Redesigning an antibody against a SnoaL-like domain-containing protein from Mycolicibacterium

One histidine on this target meets several residues of the starting antibody at once. The target is a SnoaL-like domain-containing protein from Mycolicibacterium, and the sequence shown may be one domain of it. Every structure and every binding effect described here is computed, not measured.

Target sequence: MFSTASQSGFGETFLNRLSDDVTFTATGTSPVAGQYHGKTEYREKVLSRLHDHLATPMRPQLDQMIVDGDWAAVRFHTKGVKGTNGADASMQYCWVMRVAGDQIVEVIGYYDTAKMAGLFA

Starting antibody, heavy chain (H:) and light chain (L:): VH: EVQLVESGGGLVQPGRSLKLSCLASGSTSNIHSMKWIRQAPGKGLEWVASIRSDNGNTYYADTVKGRFTISRDNARNTLYLQMTSLRSEDTALYYCAANDIDIFLPPKDFWGPGTVVTVSS VL: EIVLTQSPTTMAASPGEKVTLNCLASSSINYITWYQQKSGASPKLWIYGTSTLASGVPNRFSGSGSGTSYSLAISSMEAEDVATYYCLHNKKSKPYTFGAGTKLELK

Backbone model:
Amino acid sequence: MFSTASQSGFGETFLNRLSDDVTFTATGTSPVAGQYHGKTEYREKVLSRLHDHLATPMRPQLDQMIVDGDWAAVRFHTKGVKGTNGADASMQYCWVMRVAGDQIVEVIGYYDTAKMAGLFA
Amino acid sequence: EVQLVESGGGLVQPGRSLKLSCLASGSTSNIHSMKWIRQAPGKGLEWVASIRSDNGNTYYADTVKGRFTISRDNARNTLYLQMTSLRSEDTALYYCAANDIDIFLPPKDFWGPGTVVTVSS
Amino acid sequence: EIVLTQSPTTMAASPGEKVTLNCLASSSINYITWYQQKSGASPKLWIYGTSTLASGVPNRFSGSGSGTSYSLAISSMEAEDVATYYCLHNKKSKPYTFGAGTKLELK
């Protein structure tokens, strides 16, 4: 799972790798911060809102993956990301993920909360 | 991949009603929103109405507000446009369109071939 | 509400000529989208985020602009570029605002 994800990055189907019961935590105090339960809530409350505020796709680029058992810490960044309000939303990320079988069951996302807040301004 | 096919157009008299349908097939779970866009003969594109997948919220152009209702039947993968109090200026080719929720890949949108509505006495 | 004014309404160009189509917004906006529509066909996403080409769009196309003034350019006109081009802006509260279109013809 982790080595395959590292080779393809976030590829074309990140949603397909999430378990239906995934727990997604966006840390900090940004407009998308919180804990989301299940793939549907993640899609509706995180992806849909980001989609509304992005003029360009994120296109994540992998920097480093650190693996311990079923857990991975994945550092990646984005470049050239523009908000519909003109903000620069290019930032660095660290997502801590846990897999069970072939699916991601937990994601804890660390990101630039100041830039994320700027995306929603 | 999403395919869209409209139906239900036809010739109607002013003041009457007509219901358009748009059948969606393929990868419909990744749709961010669906919409109706119309094009009068020899004229440009005009957005008519939209519905969001995440919360079901609807939006209407001022020219149709109060007369047209957009709705979606998820079990049938079908988008509807109920049109009432039709006027000659509603004569147009009506397109169904959808856009993809993915924020990591280049944006995709999908269009049907359209269905013709003619409002004439 | 944002109004998009496209100019010219109609333009003709010979093969190999440079083409520039303009889209003027009634107040400052941060990006524009362009659609191409060939006669008898559904519109196609052509340029998004002001300057990024959609999948399958030839590199002879480009987009530029900021504030109230945006443009689509073709570095060398080809017969297959004959179409009507629409600029579009969507805001959170009003999803879609189209310009009236520019019809590009072969001279």
């Amino acid at each position: 799972m982790f080595s395959t994800a590292s080779q393809s990055g976030f590829g074309e189907t990140f949603l397909n790798r999430l378990s239906d019961d995934v727990t997604f935590t966006a840390t900090g105090t940004s407009p998308v911060a919180g804990q989301y339960h299940g793939k549907t809530e993640y899609r509706e409350k995180v992806l849909s809102r980001l989609h509304d505020h992005l003029a360009t796709p994120m296109r994540p680029q992998l920097d480093q993956m650190i693996v311990d058992g079923d857990w991975a810490a994945v550092r990646f960044h984005t470049k050239g990301v523009k908000g519909t309000n003109g903000a620069d939303a290019s930032m660095q990320y660290c997502w801590v993920m846990r897999v069970a079988g072939d699916q991601i069951v937990e994601v804890i996302g660390y990101y630039d909360t100041a830039k994320m807040a700027g995306l929603f301004a | 991949e999403v395919q869209l096919v409209e139906s239900g157009g036809g010739l109607v008299q002013p003041g009457r009603s007509l219901k358009l349908s748009c059948l969606a097939s393929g990868s419909t779970s990744n749709i961010h929103s669906m919409k109706w866009i119309r094009q009068a003969p020899g004229k440009g594109l005009e957005w008519v109405a939209s519905i969001r997948s995440d919360n079901g919220n609807t939006y209407y152009a001022d020219t149709v507000k109060g007369r047209f209702t957009i709705s979606r039947d998820n079990a049938r993968n079908t988008l509807y446009l109920q049109m009432t109090s039709l006027r000659s200026e509603d004569t147009a080719l009506y397109y169904c369109a959808a856009n993809d929720i993915d924020i990591f890949l280049p944006p995709k949108d999908f269009w049907g071939p359209g269905t013709v509505v003619t409002v004439s006495s | 509400e944002i109004v998009l004014t496209q100019s010219p309404t109609t333009m003709a160009a010979s093969p190999g000529e440079k083409v520039t189509l303009n889209c003027l917004a009634s107040s400052s906006i941060n990006y524009i989208t362009w659609y191409q529509q060939k006669s008898g066909a559904s519109p196609k996403l052509w340029i998004y985020g002001t300057s990024t080409l959609a999948s399958g769009v030839p590199n002879r196309f480009s987009g530029s602009g900021s504030g109230t003034s945006y443009s689509l350019a073709i570095s060398s006109m080809e017969a297959e570029d004959v179409a009507t081009y629409y600029c579009l802006h969507n805001k959170k509260s009003k999803p879609y605002t189209f310009g009236a279109g520019t019809k590009l013809e072969l001279k």

The histidine is H51. H:H32 and H:I103 pack on it, while H:N99 and the backbone of H:D100 hydrogen-bond to it. Beside it, D52 faces H:R52, and L47, L50, L54 and M58 surround H:I103. Residues without a prefix belong to the target, and numbering is sequential along each chain. Each mutant is compared with the baseline, the best design so far, and replaces it only if predicted to bind better.

Q: Compare the H:R52S + H:D100Q + H:I101N mutant with the baseline, here the starting antibody: which is predicted to bind the target more tightly? In CDR-H2, H:R52 forms a salt bridge with D52 and a hydrogen bond to S48. In CDR-H3, the backbone of H:D100 hydrogen-bonds to H51, and H:I101 packs on R43, L47 and S48.

A: The baseline, by a large predicted margin, so it stays. The mutant's model gives no trustworthy placement, and its new contacts can't be read. Serine cannot supply the positive charge that faces D52, which probably hurts, but the three replacements are not separated.

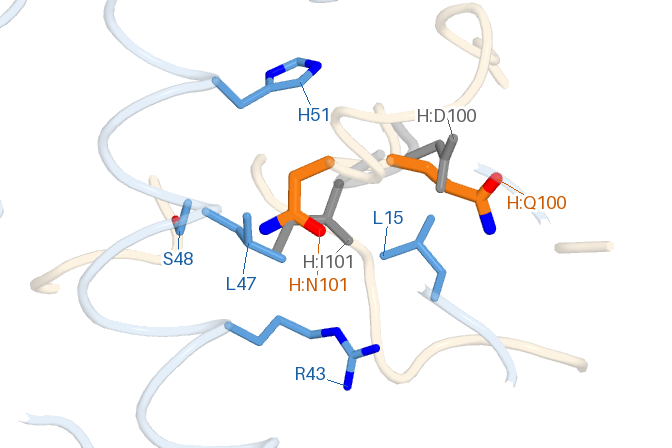
H:I101N and H:D100Q near L15, R43, L47, S48 and H51, with old side chains in gray, new ones in orange and the target in blue. Each close-up shows one of several predicted models, with close polar atoms joined by dashes; the description keeps to bonds found in a majority of the models.

Q: Would H:F104P + H:P106V + L:G49A strengthen the predicted grip on the target? H:F104, in CDR-H3, packs on M58 and P60. Its neighbor H:P106 only grazes P57 and R59, and L:G49, in CDR-L2, lightly touches A55 and T56.

A: No, the predicted grip is far weaker, and the baseline stays. Again the model offers no reliable placement. Proline lacks the aromatic ring that covers M58 and P60, a likely part of the loss.

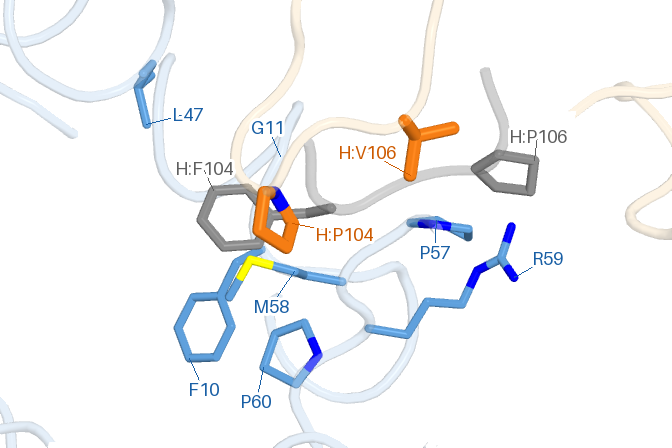
H:F104P and H:P106V, with target residues F10, G11, L47, P57, M58, R59 and P60.

Q: Should I prioritize H:R52E + H:I103V when choosing which binders to make? H:R52 holds D52 by a salt bridge and S48 by a hydrogen bond. H:I103, in CDR-H3, packs on L47, L50, H51, L54 and M58, and shares a backbone hydrogen bond with M58.

A: No, deprioritize it; predicted binding falls sharply and the baseline stays. The new contacts are unresolved. Glutamate puts a negative charge where a positive one faced D52, so repulsion is a plausible cause, though the valine came along with it.

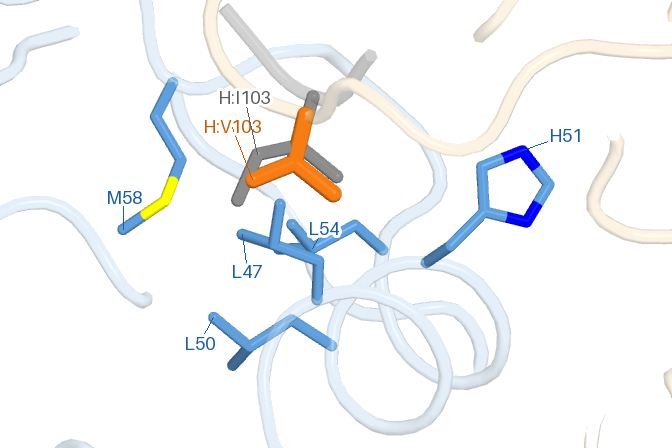
H:I103V, with target residues L47, L50, H51, L54 and M58.

Q: Compare the H:S29A + H:I103P + H:F104Y mutant with the baseline: which is predicted to bind more tightly? H:S29, in CDR-H1, just brushes R43. H:I103 sits among L47, L50, H51, L54 and M58, with its backbone bond to M58, and H:F104 packs on M58 and P60.

A: The mutant is predicted to bind better, and it becomes the baseline. H:A29 still only brushes R43. H:P103 keeps L47, L50, M58 and the backbone bond, but loses H51 and L54. H:Y104 adds packing on L47 and W95 and a backbone hydrogen bond with R59, while H:N30 gains a hydrogen bond to R43. Tyrosine keeps the aromatic ring, which may help, but its share is not isolated.

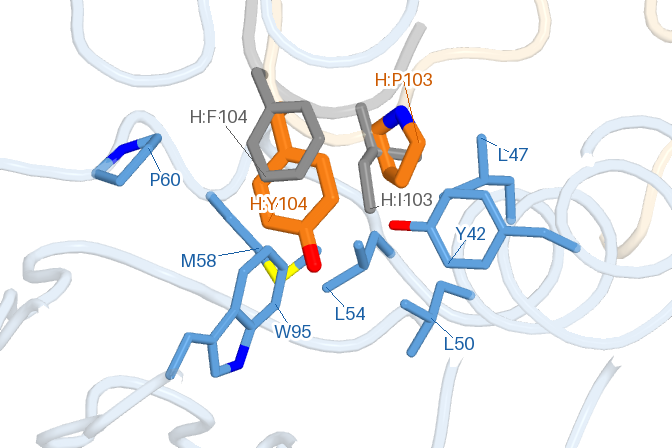
H:F104Y and H:I103P, with target residues Y42, L47, L50, L54, M58, P60 and W95.

Q: Would H:D54E + H:Y104K + H:P106L strengthen the predicted grip? H:D54, in CDR-H2, packs on E44 and S48 and hydrogen-bonds to S48. H:Y104 packs on L47, M58, P60 and W95 and shares a backbone bond with R59. H:P106 touches P57 slightly.

A: No, it is predicted to weaken the grip greatly, and the baseline stays. The mutant has no dependable modelled pose. Lysine trades an aromatic ring for a flexible charged chain, probably a poor match for W95 and M58.

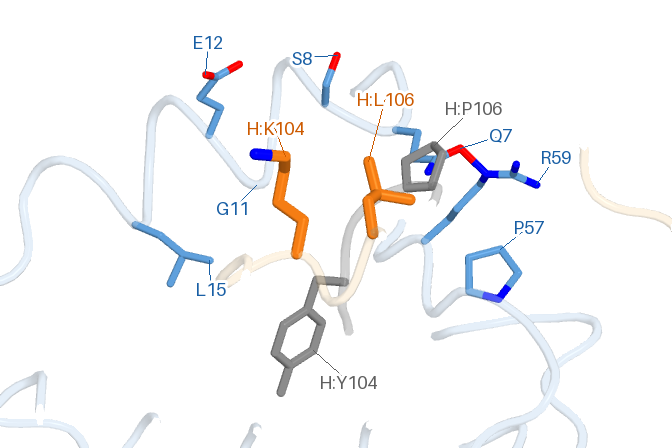
H:Y104K and H:P106L, with target residues Q7, S8, G11, E12, L15, P57 and R59.

Q: Should I prioritize H:A29F + H:I101R? H:A29 barely reaches R43, while H:I101 packs on R43, L47 and S48.

A: No, deprioritize it; predicted binding falls, and the baseline stays. H:F29 does pack on R43, but H:R101 keeps only a slight touch on H51. H:Y104 gains a hydrogen bond to Y42, and L:N30 gains one to the backbone of N85. Against that, H:N30 loses its bond to R43, H:N99 its bond to H51, and H:D54 its packing on E44. A second positive charge near R43 is likely unwelcome.

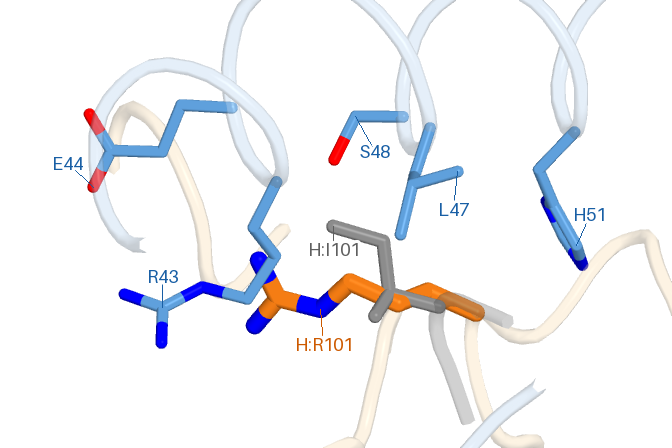
H:I101R, with target residues R43, E44, L47, S48 and H51.

Q: Compare the H:A29E + H:I101V + H:P103I mutant with the baseline: which is predicted to bind more tightly? H:A29 brushes R43, H:I101 packs on R43, L47 and S48, and H:P103 packs on L47, L50 and M58 with a backbone bond to M58.

A: The mutant is predicted to bind better and becomes the baseline. H:E29 packs on R43, whose opposite charge probably suits it. H:V101 keeps L47 and S48, and H:I103 recovers H51 and L54. H:Y104 gains F14 and a hydrogen bond to Y42, and L:Y48 gains T56. H:R52 and H:D54 lose their hydrogen bonds to S48. The gain belongs to the set.

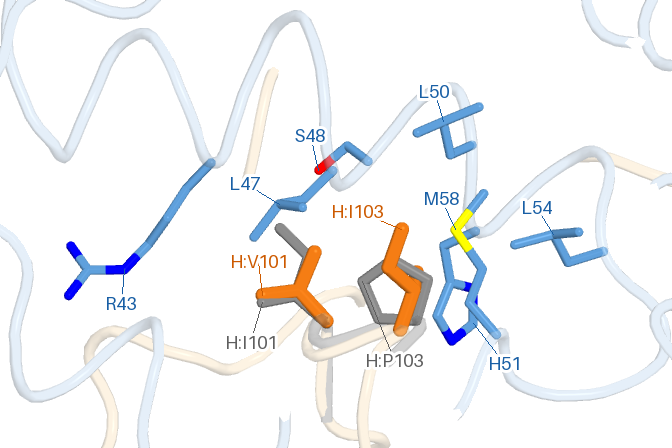
H:P103I and H:I101V, with target residues R43, L47, S48, L50, H51, L54 and M58.

Q: Would H:N99D + L:T52N strengthen the predicted grip? H:N99, in CDR-H3, hydrogen-bonds to H51. L:T52, in CDR-L2, only skims T56.

A: Yes, it is predicted to strengthen binding, and the mutant becomes the baseline. Yet H:D99 merely touches H51, without the hydrogen bond, and L:N52 still skims T56. Elsewhere H:V101 regains R43 and L:Y48 loses T56. These contacts don't explain the improvement.

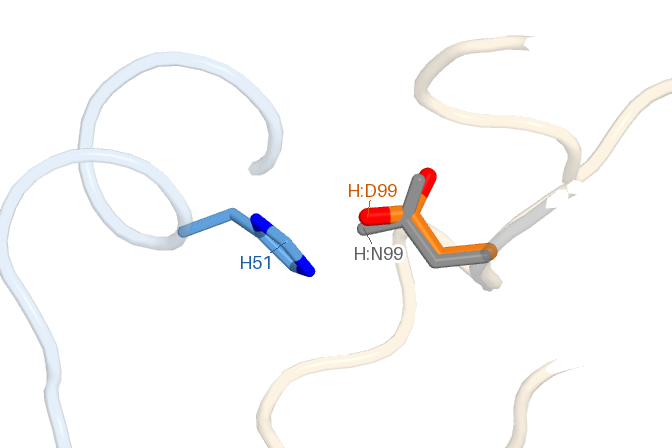
H:N99D, with target residue H51.

Q: Should I prioritize H:V101I + H:I103D + H:P107A? H:V101 packs on R43, L47 and S48. H:I103 packs on L47, L50, H51 and L54 and keeps its backbone bond to M58. H:P107, also in CDR-H3, packs on P57.

A: No, deprioritize it; predicted binding drops steeply, and the baseline stays. The mutant's own contacts are unresolved. A charged aspartate among L47, L50 and L54 is a likely problem.

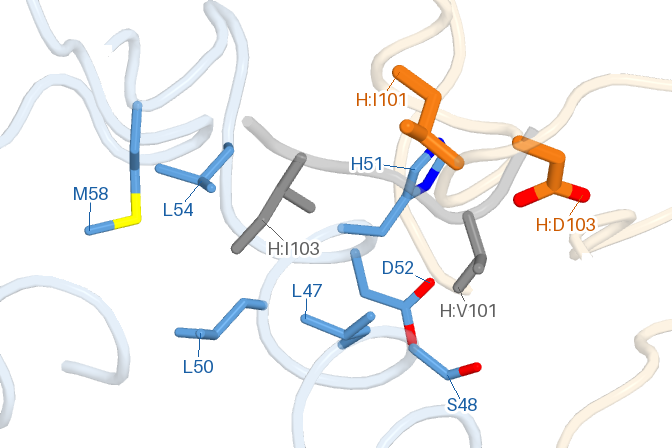
H:I103D and H:V101I, the mutant laid onto the earlier design's pose, with target residues L47, S48, L50, H51, D52, L54 and M58.

Q: Compare the H:Y104F + L:Y48P mutant with the baseline: which is predicted to bind more tightly? H:Y104 packs on F14, L47, P60 and W95 and hydrogen-bonds to Y42. L:Y48, a framework residue, packs on P57.

A: The baseline, by a wide predicted margin, and it stays. H:F104 keeps L47, P60 and W95 and adds M58, but loses F14 and the bond to Y42. L:P48 only touches A55. New hydrogen bonds from H:H32 to S48 and between the backbones of L:G49 and A55 don't compensate. Phenylalanine has no hydroxyl to bond with Y42, a probable cost.

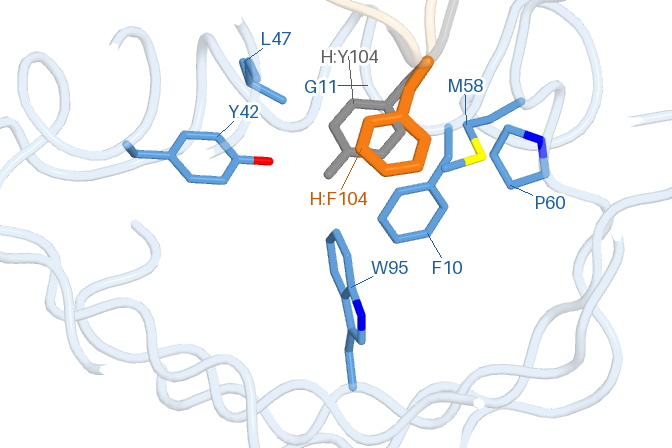
H:Y104F, with target residues F10, G11, Y42, L47, M58, P60 and W95.

Q: Would H:H32S + H:I103S + H:L105Y strengthen the predicted grip? H:H32, in CDR-H1, packs on S48 and H51 and hydrogen-bonds to H51 and D52. H:I103 fills the L47, L50, H51 and L54 patch, and H:L105 packs on E12.

A: No, the predicted grip is far weaker, and the baseline stays. No new contacts can be trusted. Serine is small and polar, so it probably serves the leucines poorly in place of isoleucine.

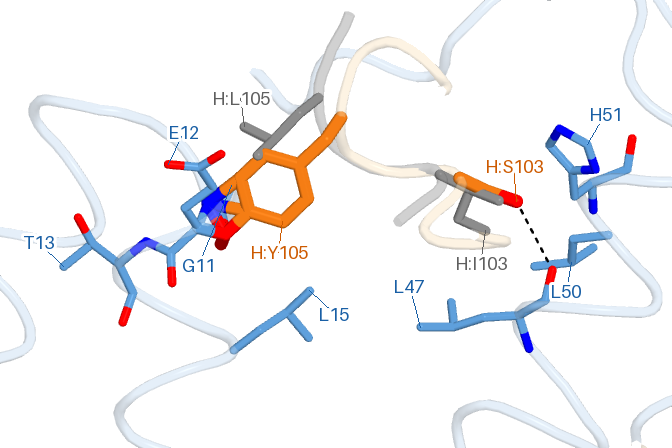
H:I103S and H:L105Y, with target residues G11, E12, T13, L15, L47, L50 and H51.

Q: Should I prioritize H:Y104F + H:P107I? H:Y104 holds F14, L47, P60 and W95, plus Y42 by hydrogen bond. H:P107 packs on P57.

A: No, deprioritize it; predicted binding falls far, and the baseline stays. H:I107 keeps P57 and adds T56, which L:Y48 also reaches. H:F104 packs on G11, M58, P60 and W95, but gives up F14, L47 and Y42. The missing hydroxyl is again a likely factor.

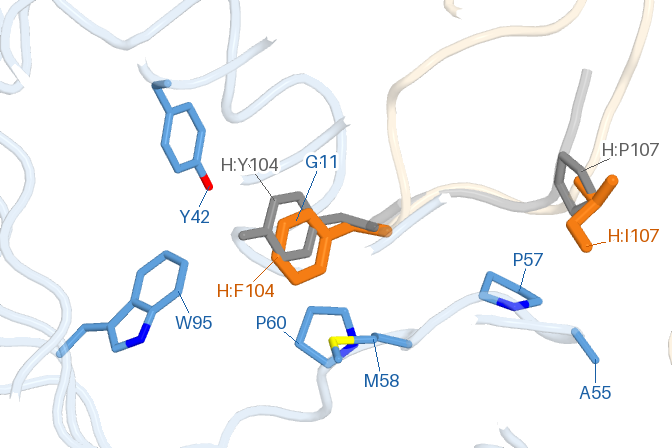
H:Y104F and H:P107I, with target residues G11, Y42, A55, P57, M58, P60 and W95.

Q: Compare the H:D99N + H:V101I + H:Y104F mutant with the baseline: which is predicted to bind more tightly? H:D99 lightly touches H51, H:V101 packs on R43, L47 and S48, and H:Y104 spans F14, L47, P60, W95 and Y42.

A: The baseline, by a large predicted margin, and it stays. H:N99 regains its bond to H51, H:I101 keeps all its contacts, and H:R52 and H:D54 both bond to S48 again. But H:F104 packs only on M58 and P60, with a backbone bond to R59, and H:D102 loses L15. Losing the tyrosine hydroxyl probably outweighs the regained bonds.

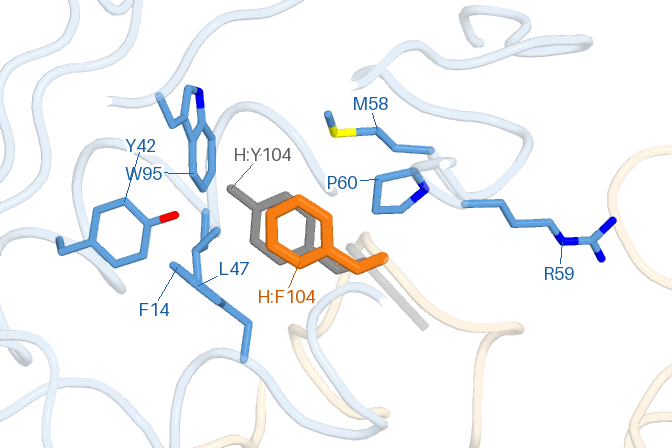
H:Y104F, with target residues F14, Y42, L47, M58, R59, P60 and W95.

Q: Would H:R52N + H:D100N + H:D102Y strengthen the predicted grip? H:R52 makes the salt bridge with D52, the backbone of H:D100 hydrogen-bonds to H51, and H:D102 packs on L15.

A: No, it is predicted to weaken the grip greatly, and the baseline stays. The model leaves the new contacts uncertain. Neutral asparagine cannot form a salt bridge with D52, a likely contributor among three.

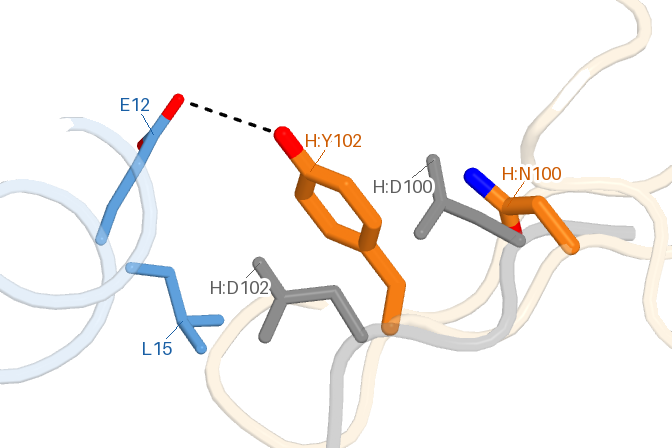
H:D102Y and H:D100N, with target residues E12 and L15.

Q: Should I prioritize H:Y104F + L:Y31I? H:Y104 has the same contacts as before, including Y42. L:Y31, in CDR-L1, packs on A55 and T84.

A: No, deprioritize it; predicted binding falls, and the baseline stays. H:F104 keeps P60 and W95 and adds M58 and a backbone bond with R59, but loses F14, L47 and Y42. L:I31 keeps A55 and exchanges T84 for K82. The lost hydroxyl fits this result too.

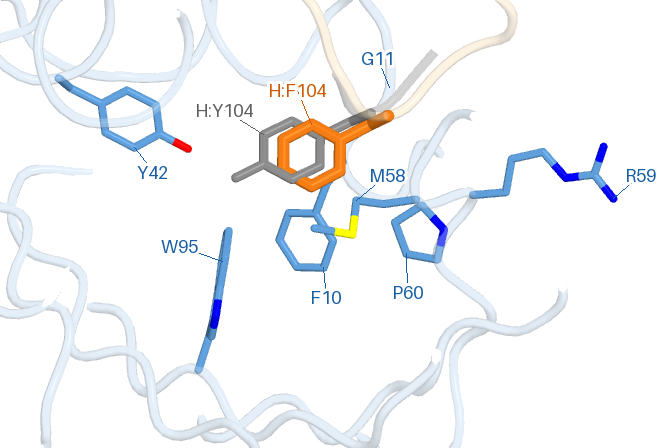
H:Y104F, with target residues F10, G11, Y42, M58, R59, P60 and W95.

The overall best is therefore the H:N99D + L:T52N mutant, which also carries H:S29E, H:I101V and H:F104Y, with isoleucine back at H:103. It is predicted to bind far better than the starting antibody.

Final antibody, heavy and light chains: VH: EVQLVESGGGLVQPGRSLKLSCLASGSTENIHSMKWIRQAPGKGLEWVASIRSDNGNTYYADTVKGRFTISRDNARNTLYLQMTSLRSEDTALYYCAADDVDIYLPPKDFWGPGTVVTVSS VL: EIVLTQSPTTMAASPGEKVTLNCLASSSINYITWYQQKSGASPKLWIYGTSNLASGVPNRFSGSGSGTSYSLAISSMEAEDVATYYCLHNKKSKPYTFGAGTKLELK

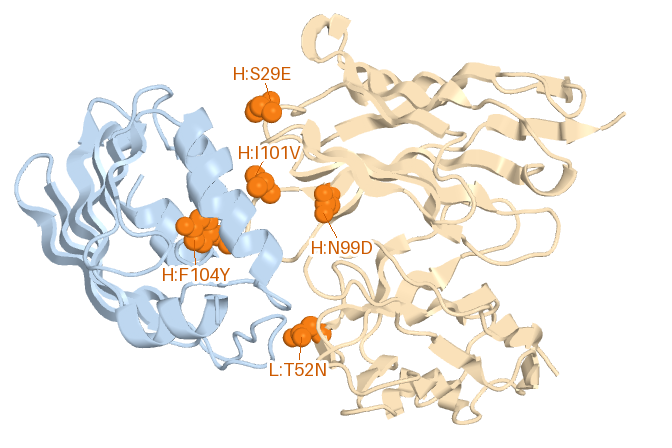
The whole final complex, target in pale blue and binder in pale orange, with side chains that differ from the start as orange spheres.

What does this target want from a binder? The predictions favor a heavy chain that carries most of the interface. At H:104 they favor tyrosine: each mutant that turned it into phenylalanine lost the bond to Y42 and the packing on F14, and ranked lower, though always with a partner replacement. Proline and lysine also sat in losing sets there. At H:103, a greasy side chain suits L47, L50 and L54. Isoleucine is the final choice, proline was tolerated in one improved design, and aspartate and serine are best avoided. Valine's case is unclear, since it was tried only beside H:R52E.

At H:52, keep arginine opposite D52; serine, glutamate and asparagine all appeared in much weaker sets. At H:29, glutamate looks suited to R43, while at H:101 a modest greasy residue looks safer than asparagine or arginine. Whether valine truly beats isoleucine there is unsettled, as is the benefit of H:N99D and L:T52N. Changes at H:P107, L:Y31 and L:Y48 came only in losing company, so the predictions give no reason to disturb them.